The target was a bacterial RNase H type-1 domain-containing protein.

Target sequence: MQTKQNHKIIIYTDGGARGNPGPAAIGAVIGDPSNKLGASKTYAETIGKTTNNVAEYKAVIMAIKKAEELFGKAKAKETEIEIRSDSELLVKQQKGEYKIKEESLKKLSAEIGVLKQNFKEISFVAIRREKNKEADKLVNQALDA

Starting minibinder: QNEEARQNDIDNSVQMVQRGAPDLRNNFPRDMRPEADRYAAEIRRRPGLSEAELRALFRRMYDAYLRERARRRRAAQ

The two are predicted to dock like this:
Amino acid sequence: MQTKQNHKIIIYTDGGARGNPGPAAIGAVIGDPSNKLGASKTYAETIGKTTNNVAEYKAVIMAIKKAEELFGKAKAKETEIEIRSDSELLVKQQKGEYKIKEESLKKLSAEIGVLKQNFKEISFVAIRREKNKEADKLVNQALDA
Amino acid sequence: QNEEARQNDIDNSVQMVQRGAPDLRNNFPRDMRPEADRYAAEIRRRPGLSEAELRALFRRMYDAYLRERARRRRAAQ
Repeated sequence: MQTKQNHKIIIYTDGGARGNPGPAAIGAVIGDPSNKLGASKTYAETIGKTTNNVAEYKAVIMAIKKAEELFGKAKAKETEIEIRSDSELLVKQQKGEYKIKEESLKKLSAEIGVLKQNFKEISFVAIRREKNKEADKLVNQALDA
Repeated sequence: QNEEARQNDIDNSVQMVQRGAPDLRNNFPRDMRPEADRYAAEIRRRPGLSEAELRALFRRMYDAYLRERARRRRAAQ
């Protein structure tokens, strides 16, 4: 059922490859700050052979899609999402502070732009890896399976 | 291909060093983190490296990583 008066969701994402390119996986922890009995939802999957930065971007894309699926279009339009990532490159690129040179990342950034339209707002915050342990664990577990 | 991916990681890392944002650990594959940590320390000890010198340093880092990865594969056989 609907939670009371919570329009802000915090999402932790992580992605990475072993090798460059190499086997890669992505992970997301989708939280509801109200957290009423609905503990964080976690997602993880392998994404084939790719690079570390492509994986970071794909983790964000997966997380946004899963959030829309969880909340539905109407609720998503009223929801602010804060994406927390330990990729300073990704965060600075999404904030327009760093240039995106790589064509594959430009395509993924454009996809994020389309997905942002489904929400009231999507913002990005860089965090230290030590603060992203759960998402990191999901990625490692997917790579190890 | 592999060289394109390597070049892209180096390009991104050079940009970050030049902007004073030296947390390079997430720019590289997860199994390359020990090498990334060592070379980031070297970059910090050598302020004033030119772009060409930074690129050479990152290429040395990748070469070291590739040698270690090959050694691990042989040892696992």

All structures and changes in binding described here came from computation, not from measurement.

The starting design served as the first template, meaning the best design so far. The first variant carried Arg6→Ala and Asn8→Ala in helix 1 and Arg69→Lys in helix 3. Asn8 had hydrogen-bonded to target Glu102, while the arginines only grazed the target's Arg18–Asn20 loop. Predicted binding was essentially unchanged, and the template was kept. Ala8 still packed on Glu102, suggesting that the hydrogen bond was dispensable.

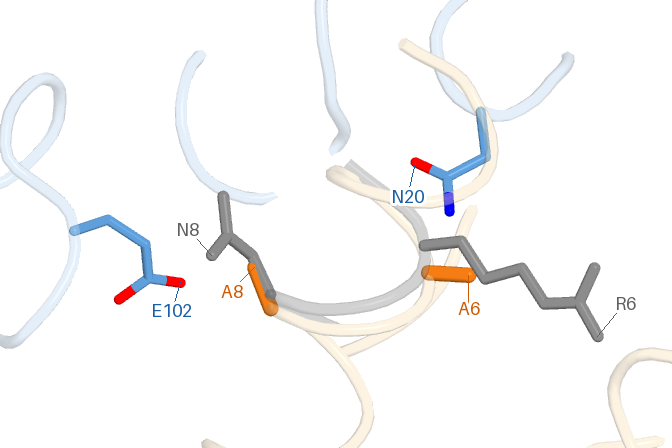
Asn8→Ala and Arg6→Ala near target Asn20 and Glu102, with old side chains in gray, new ones in orange and target residues in blue. Each close-up shows one of several predicted models, with close polar atoms joined by dashes; the text follows the consensus of the predictions, so the two can differ.

Ala5→Ser and Arg6→Ile were next combined with the loop edit Asn26→Ser. Ala5 had packed on target Asn20, Arg6 had brushed it, and Asn26 had hydrogen-bonded to target Asn52 and the Asp86 backbone. Predicted affinity rose, and this variant became the template. Ser26 kept those bonds, added one to the Asp86 side chain and packed on target Ser87, while binder Gln1 reached target Gly19 and Asn20. A small hydroxyl probably suited the carboxylate, although no edit was tested alone.

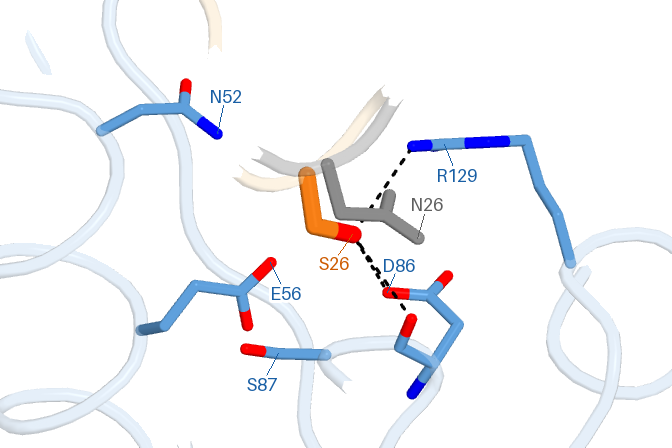
Asn26→Ser among target Asn52, Glu56, Asp86, Ser87 and Arg129.

Ser5→Gln and Ser26→Leu replaced the serines that bonded to target Asn20 and Asp86, respectively. Predicted binding was greatly reduced, and both serines were retained. Gln5 shifted to target Pro21 and Thr51, and Leu26 lost the hydrogen bonds to Asp86. A bulky hydrocarbon beside that carboxylate was a plausible cause.

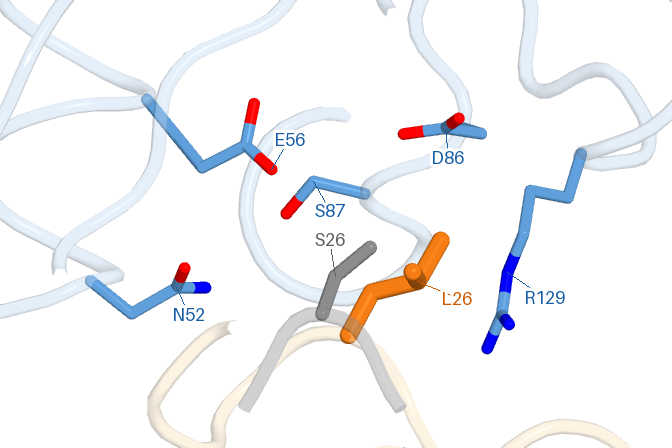
Ser26→Leu with target Asn52, Glu56, Asp86, Ser87 and Arg129.

Another variant combined Ile6→Leu, Ala21→Thr in the loop and Arg33→Lys in helix 2. Ile6 had grazed target Asn20, Ala21 had lain at the edge of target Glu88 and Tyr98, and Arg33 had formed a salt bridge with target Asp136. Predicted affinity fell sharply, so the template stood. Thr21 packed on Glu88 and bonded to Tyr98, but Lys33 held no stable contact and binder Gln1 let go. Either those losses or crowding at position 21 could have been responsible.

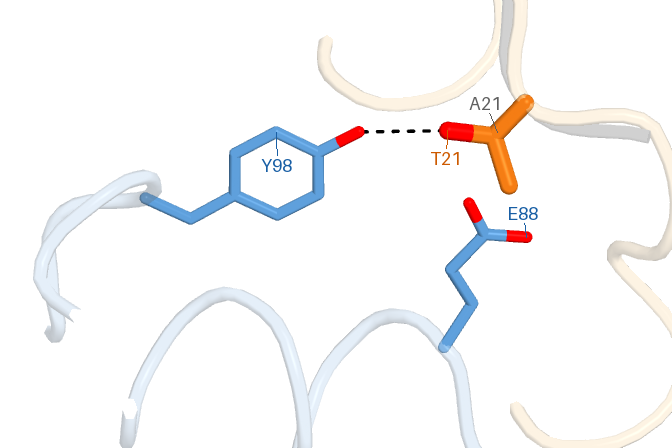
Ala21→Thr beside target Glu88 and Tyr98.

Asn8→Gln lengthened the side chain bonded to target Glu102, and Arg25→Leu removed a loop arginine that lay against target Arg129 and paired with Glu130. The pair was dropped after a large fall in predicted affinity. Both edited positions kept only packing contacts, and binder Ser26 lost its bond to the target Asp86 side chain. Relieving the like-charge contact with Arg129 apparently did not offset the lost polar interactions.

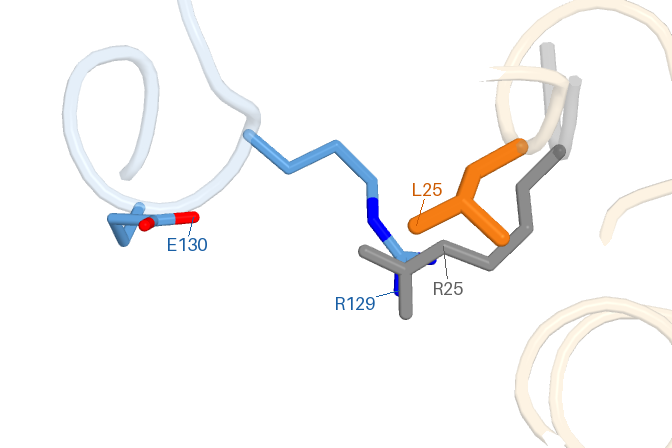
Arg25→Leu near target Arg129 and Glu130.

Pro22→Ser and Asp23→Gln altered neighboring loop residues that had only skimmed target Glu88 and, for Asp23, Arg129. Predicted binding was improved, and both edits entered the template. Both new residues bonded to Glu88 through their backbones, Ser22 also used its hydroxyl, and Gln23 reached the backbone of target Ile127 and Arg129. Binder Gln1 disengaged. Replacing proline frees a backbone NH, which may have helped the loop engage the carboxylate.

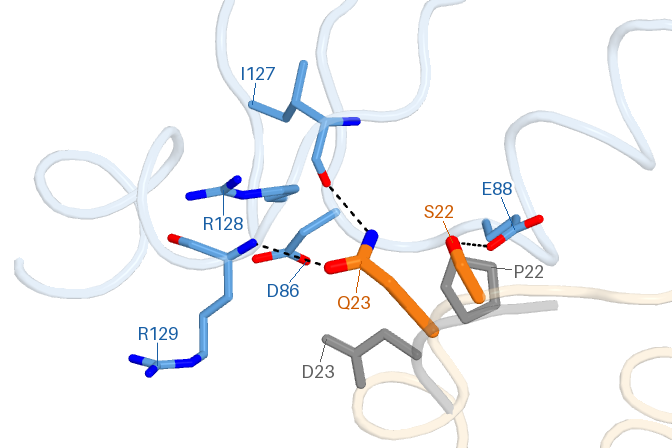
Asp23→Gln and Pro22→Ser with target Asp86, Glu88, Ile127, Arg128 and Arg129.

Asn8→Leu and Ala21→Leu placed leucines at the hydrogen bond to target Glu102 and at the light contact with target Glu88 and Tyr98. Predicted affinity dropped steeply, and neither was adopted. The binder could not be placed reliably, so its contacts offered no explanation.

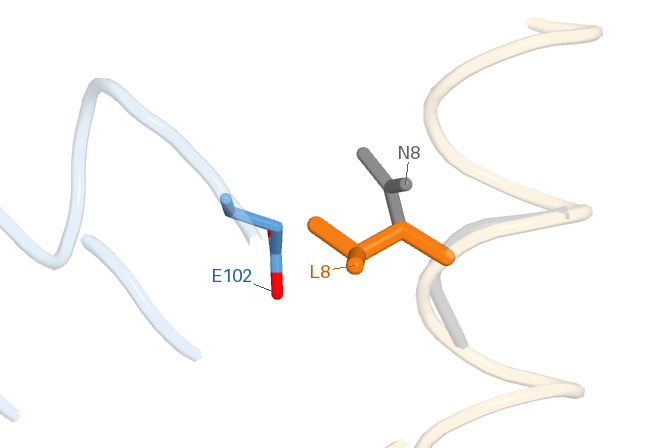
Asn8→Leu near target Glu102, with the variant laid onto the template's pose.

Met16→His changed a helix 1 residue packed on target Glu88, Leu89 and Tyr98, while Pro29→Arg changed a loop residue resting on target Gly19 and Asn20. Predicted binding was much reduced, leaving the template in place. No dependable binding mode emerged. Loss of methionine's nonpolar packing or of proline's rigidity might have been to blame.

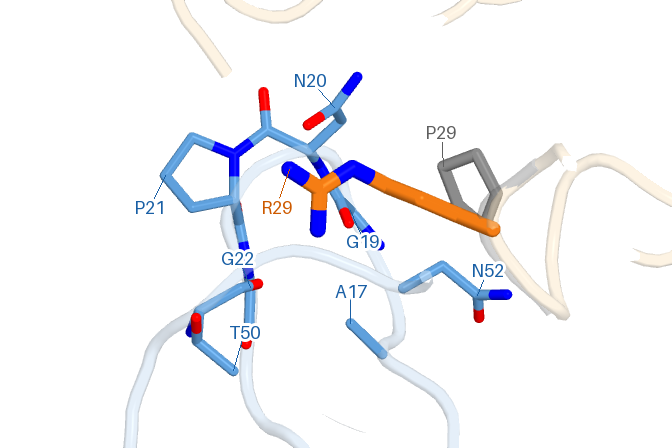
Pro29→Arg, laid onto the template's pose, with target Ala17, Gly19, Asn20, Pro21, Gly22, Thr50 and Asn52.

Ala21→Val, Asp31→Glu and Arg69→Gln were made together. Loop residue Asp31 had packed on target Arg18 and bonded to the Gly19 backbone, whereas Ala21 and Arg69 were peripheral. Predicted affinity fell a long way, and the variant was set aside. Its position on the target was uncertain, but it was another poor result involving a larger residue at binder position 21.

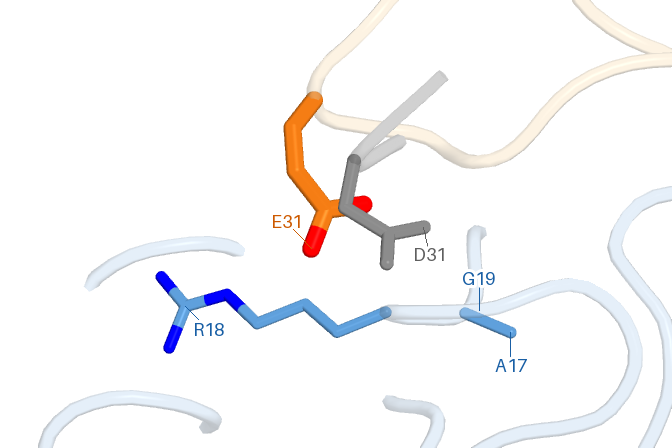
Asp31→Glu beside target Ala17, Arg18 and Gly19.

Arg19→Lys, in helix 1, was paired with Asp31→Trp. Arg19 had packed on target Tyr98 and bonded to the Glu97 backbone, and Asp31 had held target Arg18 and Gly19. A large reduction in predicted binding followed, and the template was retained. Both new residues packed but lost their hydrogen bonds, and binder Arg30 lost contacts with target Ala17 and the Asp136 backbone, although binder Gln1 re-engaged. The bulky indole may have unsettled its neighbor Arg30.

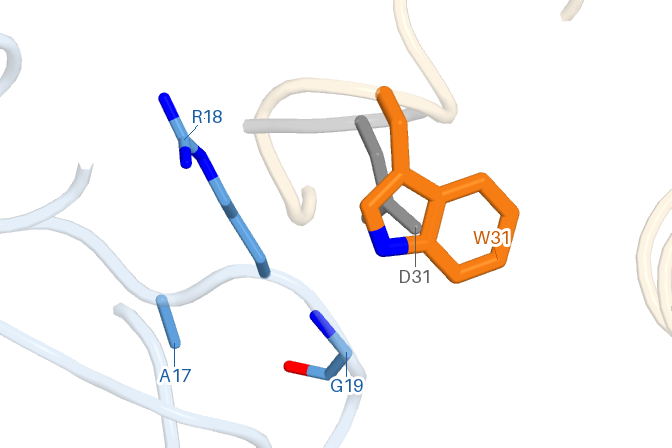
Asp31→Trp with target Ala17, Arg18 and Gly19.

The next edits were Arg19→His, Gln23→Asp and Ala64→Glu. Arg19 had contacted target Glu97 and Tyr98, Gln23 had bonded to target Glu88, Ile127 and Arg129, and Ala64 in helix 3 had no lasting contact. Predicted affinity held roughly level, and the template stayed. His19 kept only the Tyr98 packing, Asp23 lost the bonds, and binder Gln1 returned to target Asn20. The hydrogen bonds from positions 19 and 23 therefore seemed nonessential.

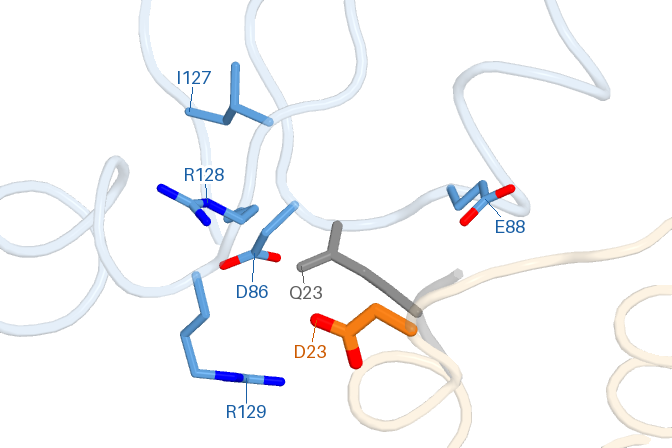
Gln23→Asp with target Asp86, Glu88, Ile127, Arg128 and Arg129.

Ala21→Leu, bordering target Glu88 and Tyr98, was then combined with Arg30→Tyr. Loop residue Arg30 had formed salt bridges with target Asp14 and Asp136, bonded to Ala17 and Asn140, and packed on Gly16 and Val139. Predicted binding was severely reduced, and the edits were discarded. Tyr30 hydrogen-bonded to both aspartates but could not balance their charge, and binder Ser22 lost its backbone bond to Glu88. The acidic site likely preferred a cation, although Leu21 could also have contributed.

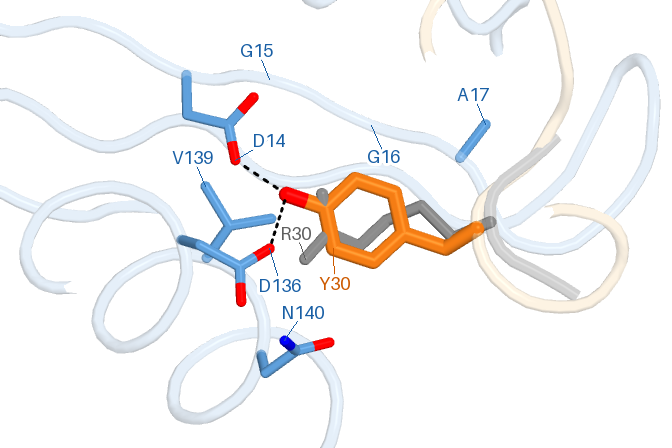
Arg30→Tyr among target Asp14, Gly15, Gly16, Ala17, Asp136, Val139 and Asn140.

Gln23→Asp, at the contact with target Glu88, Ile127 and Arg129, was also tried with Tyr62→Phe, which removed a helix 3 hydroxyl bonded to target Asn20. Predicted affinity fell, and the template was kept. Both new residues made only glancing contact, and binder Ser5 and Asn8 lost hydrogen bonds. Since Asp23 had been tolerated earlier, the missing hydroxyl was the likelier cause.

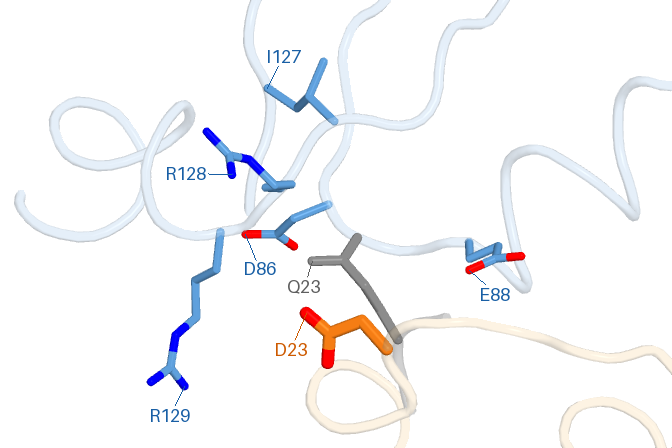
Gln23→Asp near target Asp86, Glu88, Ile127, Arg128 and Arg129.

A further variant joined the same Gln23→Asp edit to Asp37→Glu, at a helix 2 position with no stable target contact. Predicted binding was about the same, so neither was carried forward. Asp23 again gave up the glutamine's bonds, while binder Arg25 regained a salt bridge with target Glu130. This suggested that Ser22 had mattered more than Gln23 in their joint improvement.

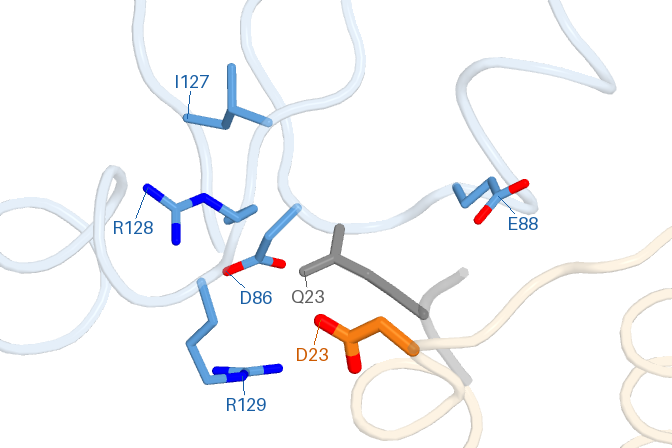
Gln23→Asp alongside target Asp86, Glu88, Ile127, Arg128 and Arg129.

Ser5→Asn and Arg33→Lys changed residues that had bonded to target Asn20 and formed a salt bridge with target Asp136, respectively. Predicted affinity rose, making this the new template. Asn5 packed on target Thr51, and Lys33 had no persistent contact. These contacts did not explain the gain, but Lys33 alone now seemed an unlikely cause of the earlier fall that accompanied Thr21.

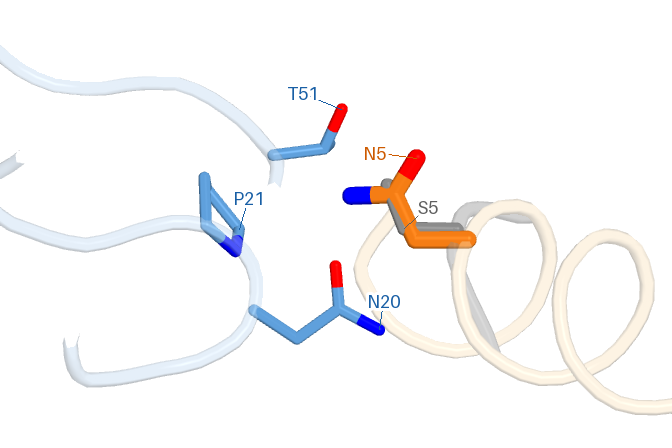
Ser5→Asn with target Asn20, Pro21 and Thr51.

Asp31→Glu lengthened the acid on target Arg18 and Gly19, and Tyr65→Gln replaced a helix 3 ring that skirted target Gly19 and Asn20. Predicted binding was reduced, and the template stood. Glu31 kept the aspartate's contacts, but Gln65 lost touch, binder Arg30 stopped packing on target Ala17, and binder Asn8 lost its bond to target Glu102. Either edit may have loosened the fit.

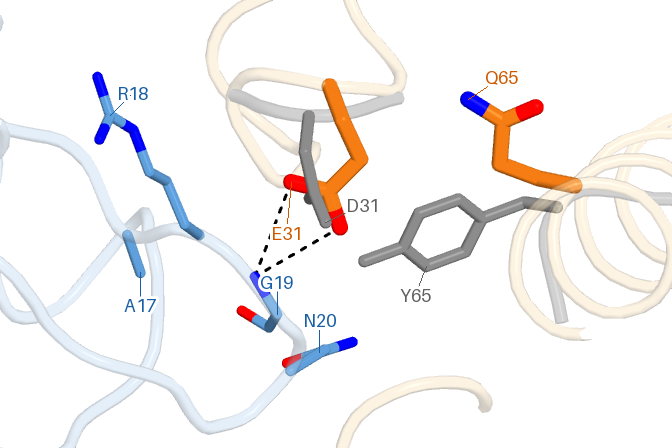
Asp31→Glu and Tyr65→Gln with target Ala17, Arg18, Gly19 and Asn20.

Asn5→Gln, Asp9→Lys and Asn27→Met came next. In helix 1, Asn5 had packed on target Thr51 and Asp9 had bonded to target Asn20, while loop residue Asn27 lightly met target Asn52, Asn53 and Leu89. Predicted affinity fell markedly, and none was kept. Without a trustworthy pose the cause was unclear, though reversing the charge beside Asn20 was one candidate.

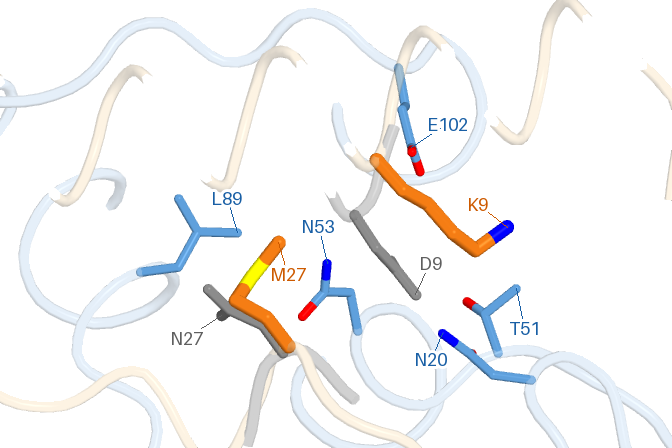
Asp9→Lys and Asn27→Met with target Asn20, Thr51, Asn53, Leu89 and Glu102.

Ile6→Tyr and Ala36→Val altered a residue that grazed target Asn20 and a helix 2 residue with no regular contact. Predicted binding was improved, and the variant became the template. Tyr6 packed on Asn20, Val36 made no steady contact, and binder Asn8 lost its bond to target Glu102. The broad ring probably covered Asn20 better, although an indirect effect of Val36 could not be excluded.

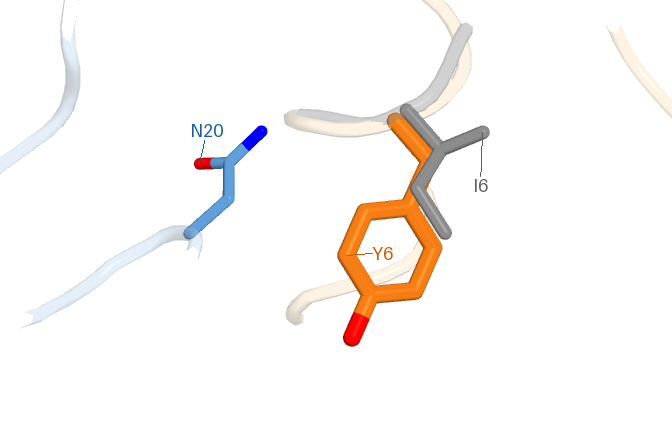
Ile6→Tyr beside target Asn20.

That variant was the best overall, with a confidently modelled interface and predicted binding far better than at the start. It carried Ala5→Asn, Arg6→Tyr, Pro22→Ser, Asp23→Gln, Asn26→Ser, Arg33→Lys and Ala36→Val.

Final sequence: QNEENYQNDIDNSVQMVQRGASQLRSNFPRDMKPEVDRYAAEIRRRPGLSEAELRALFRRMYDAYLRERARRRRAAQ

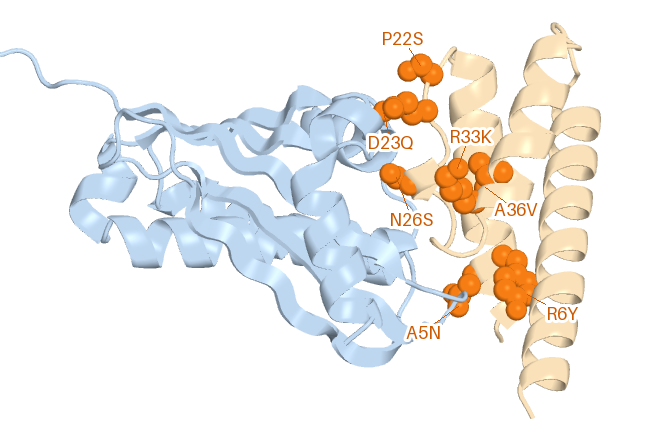
The final complex, with the target in pale blue, the binder in pale orange and side chains that differ from the start as orange spheres.

Although edits were always tested in groups, the predictions favored a binder loop that met the target's acids with Arg30 at Asp14 and Asp136, and with small hydroxyls, Ser26 at Asp86 and Ser22 at Glu88. Around the target's Arg18–Asn20 loop, they favored Pro29, a short acid at position 31, hydrogen bonding from Asp9 and Tyr62, and aromatic rings at positions 6 and 65. Nonpolar Met16 covered target Leu89 and Tyr98, while the hydrogen bonds from binder positions 8, 19 and 23 and the salt bridge from 33 appeared optional. The predictions argued against anything larger than alanine at binder position 21, glutamine at 5, leucine at 25 or 26, and loss of the positive charge at 30.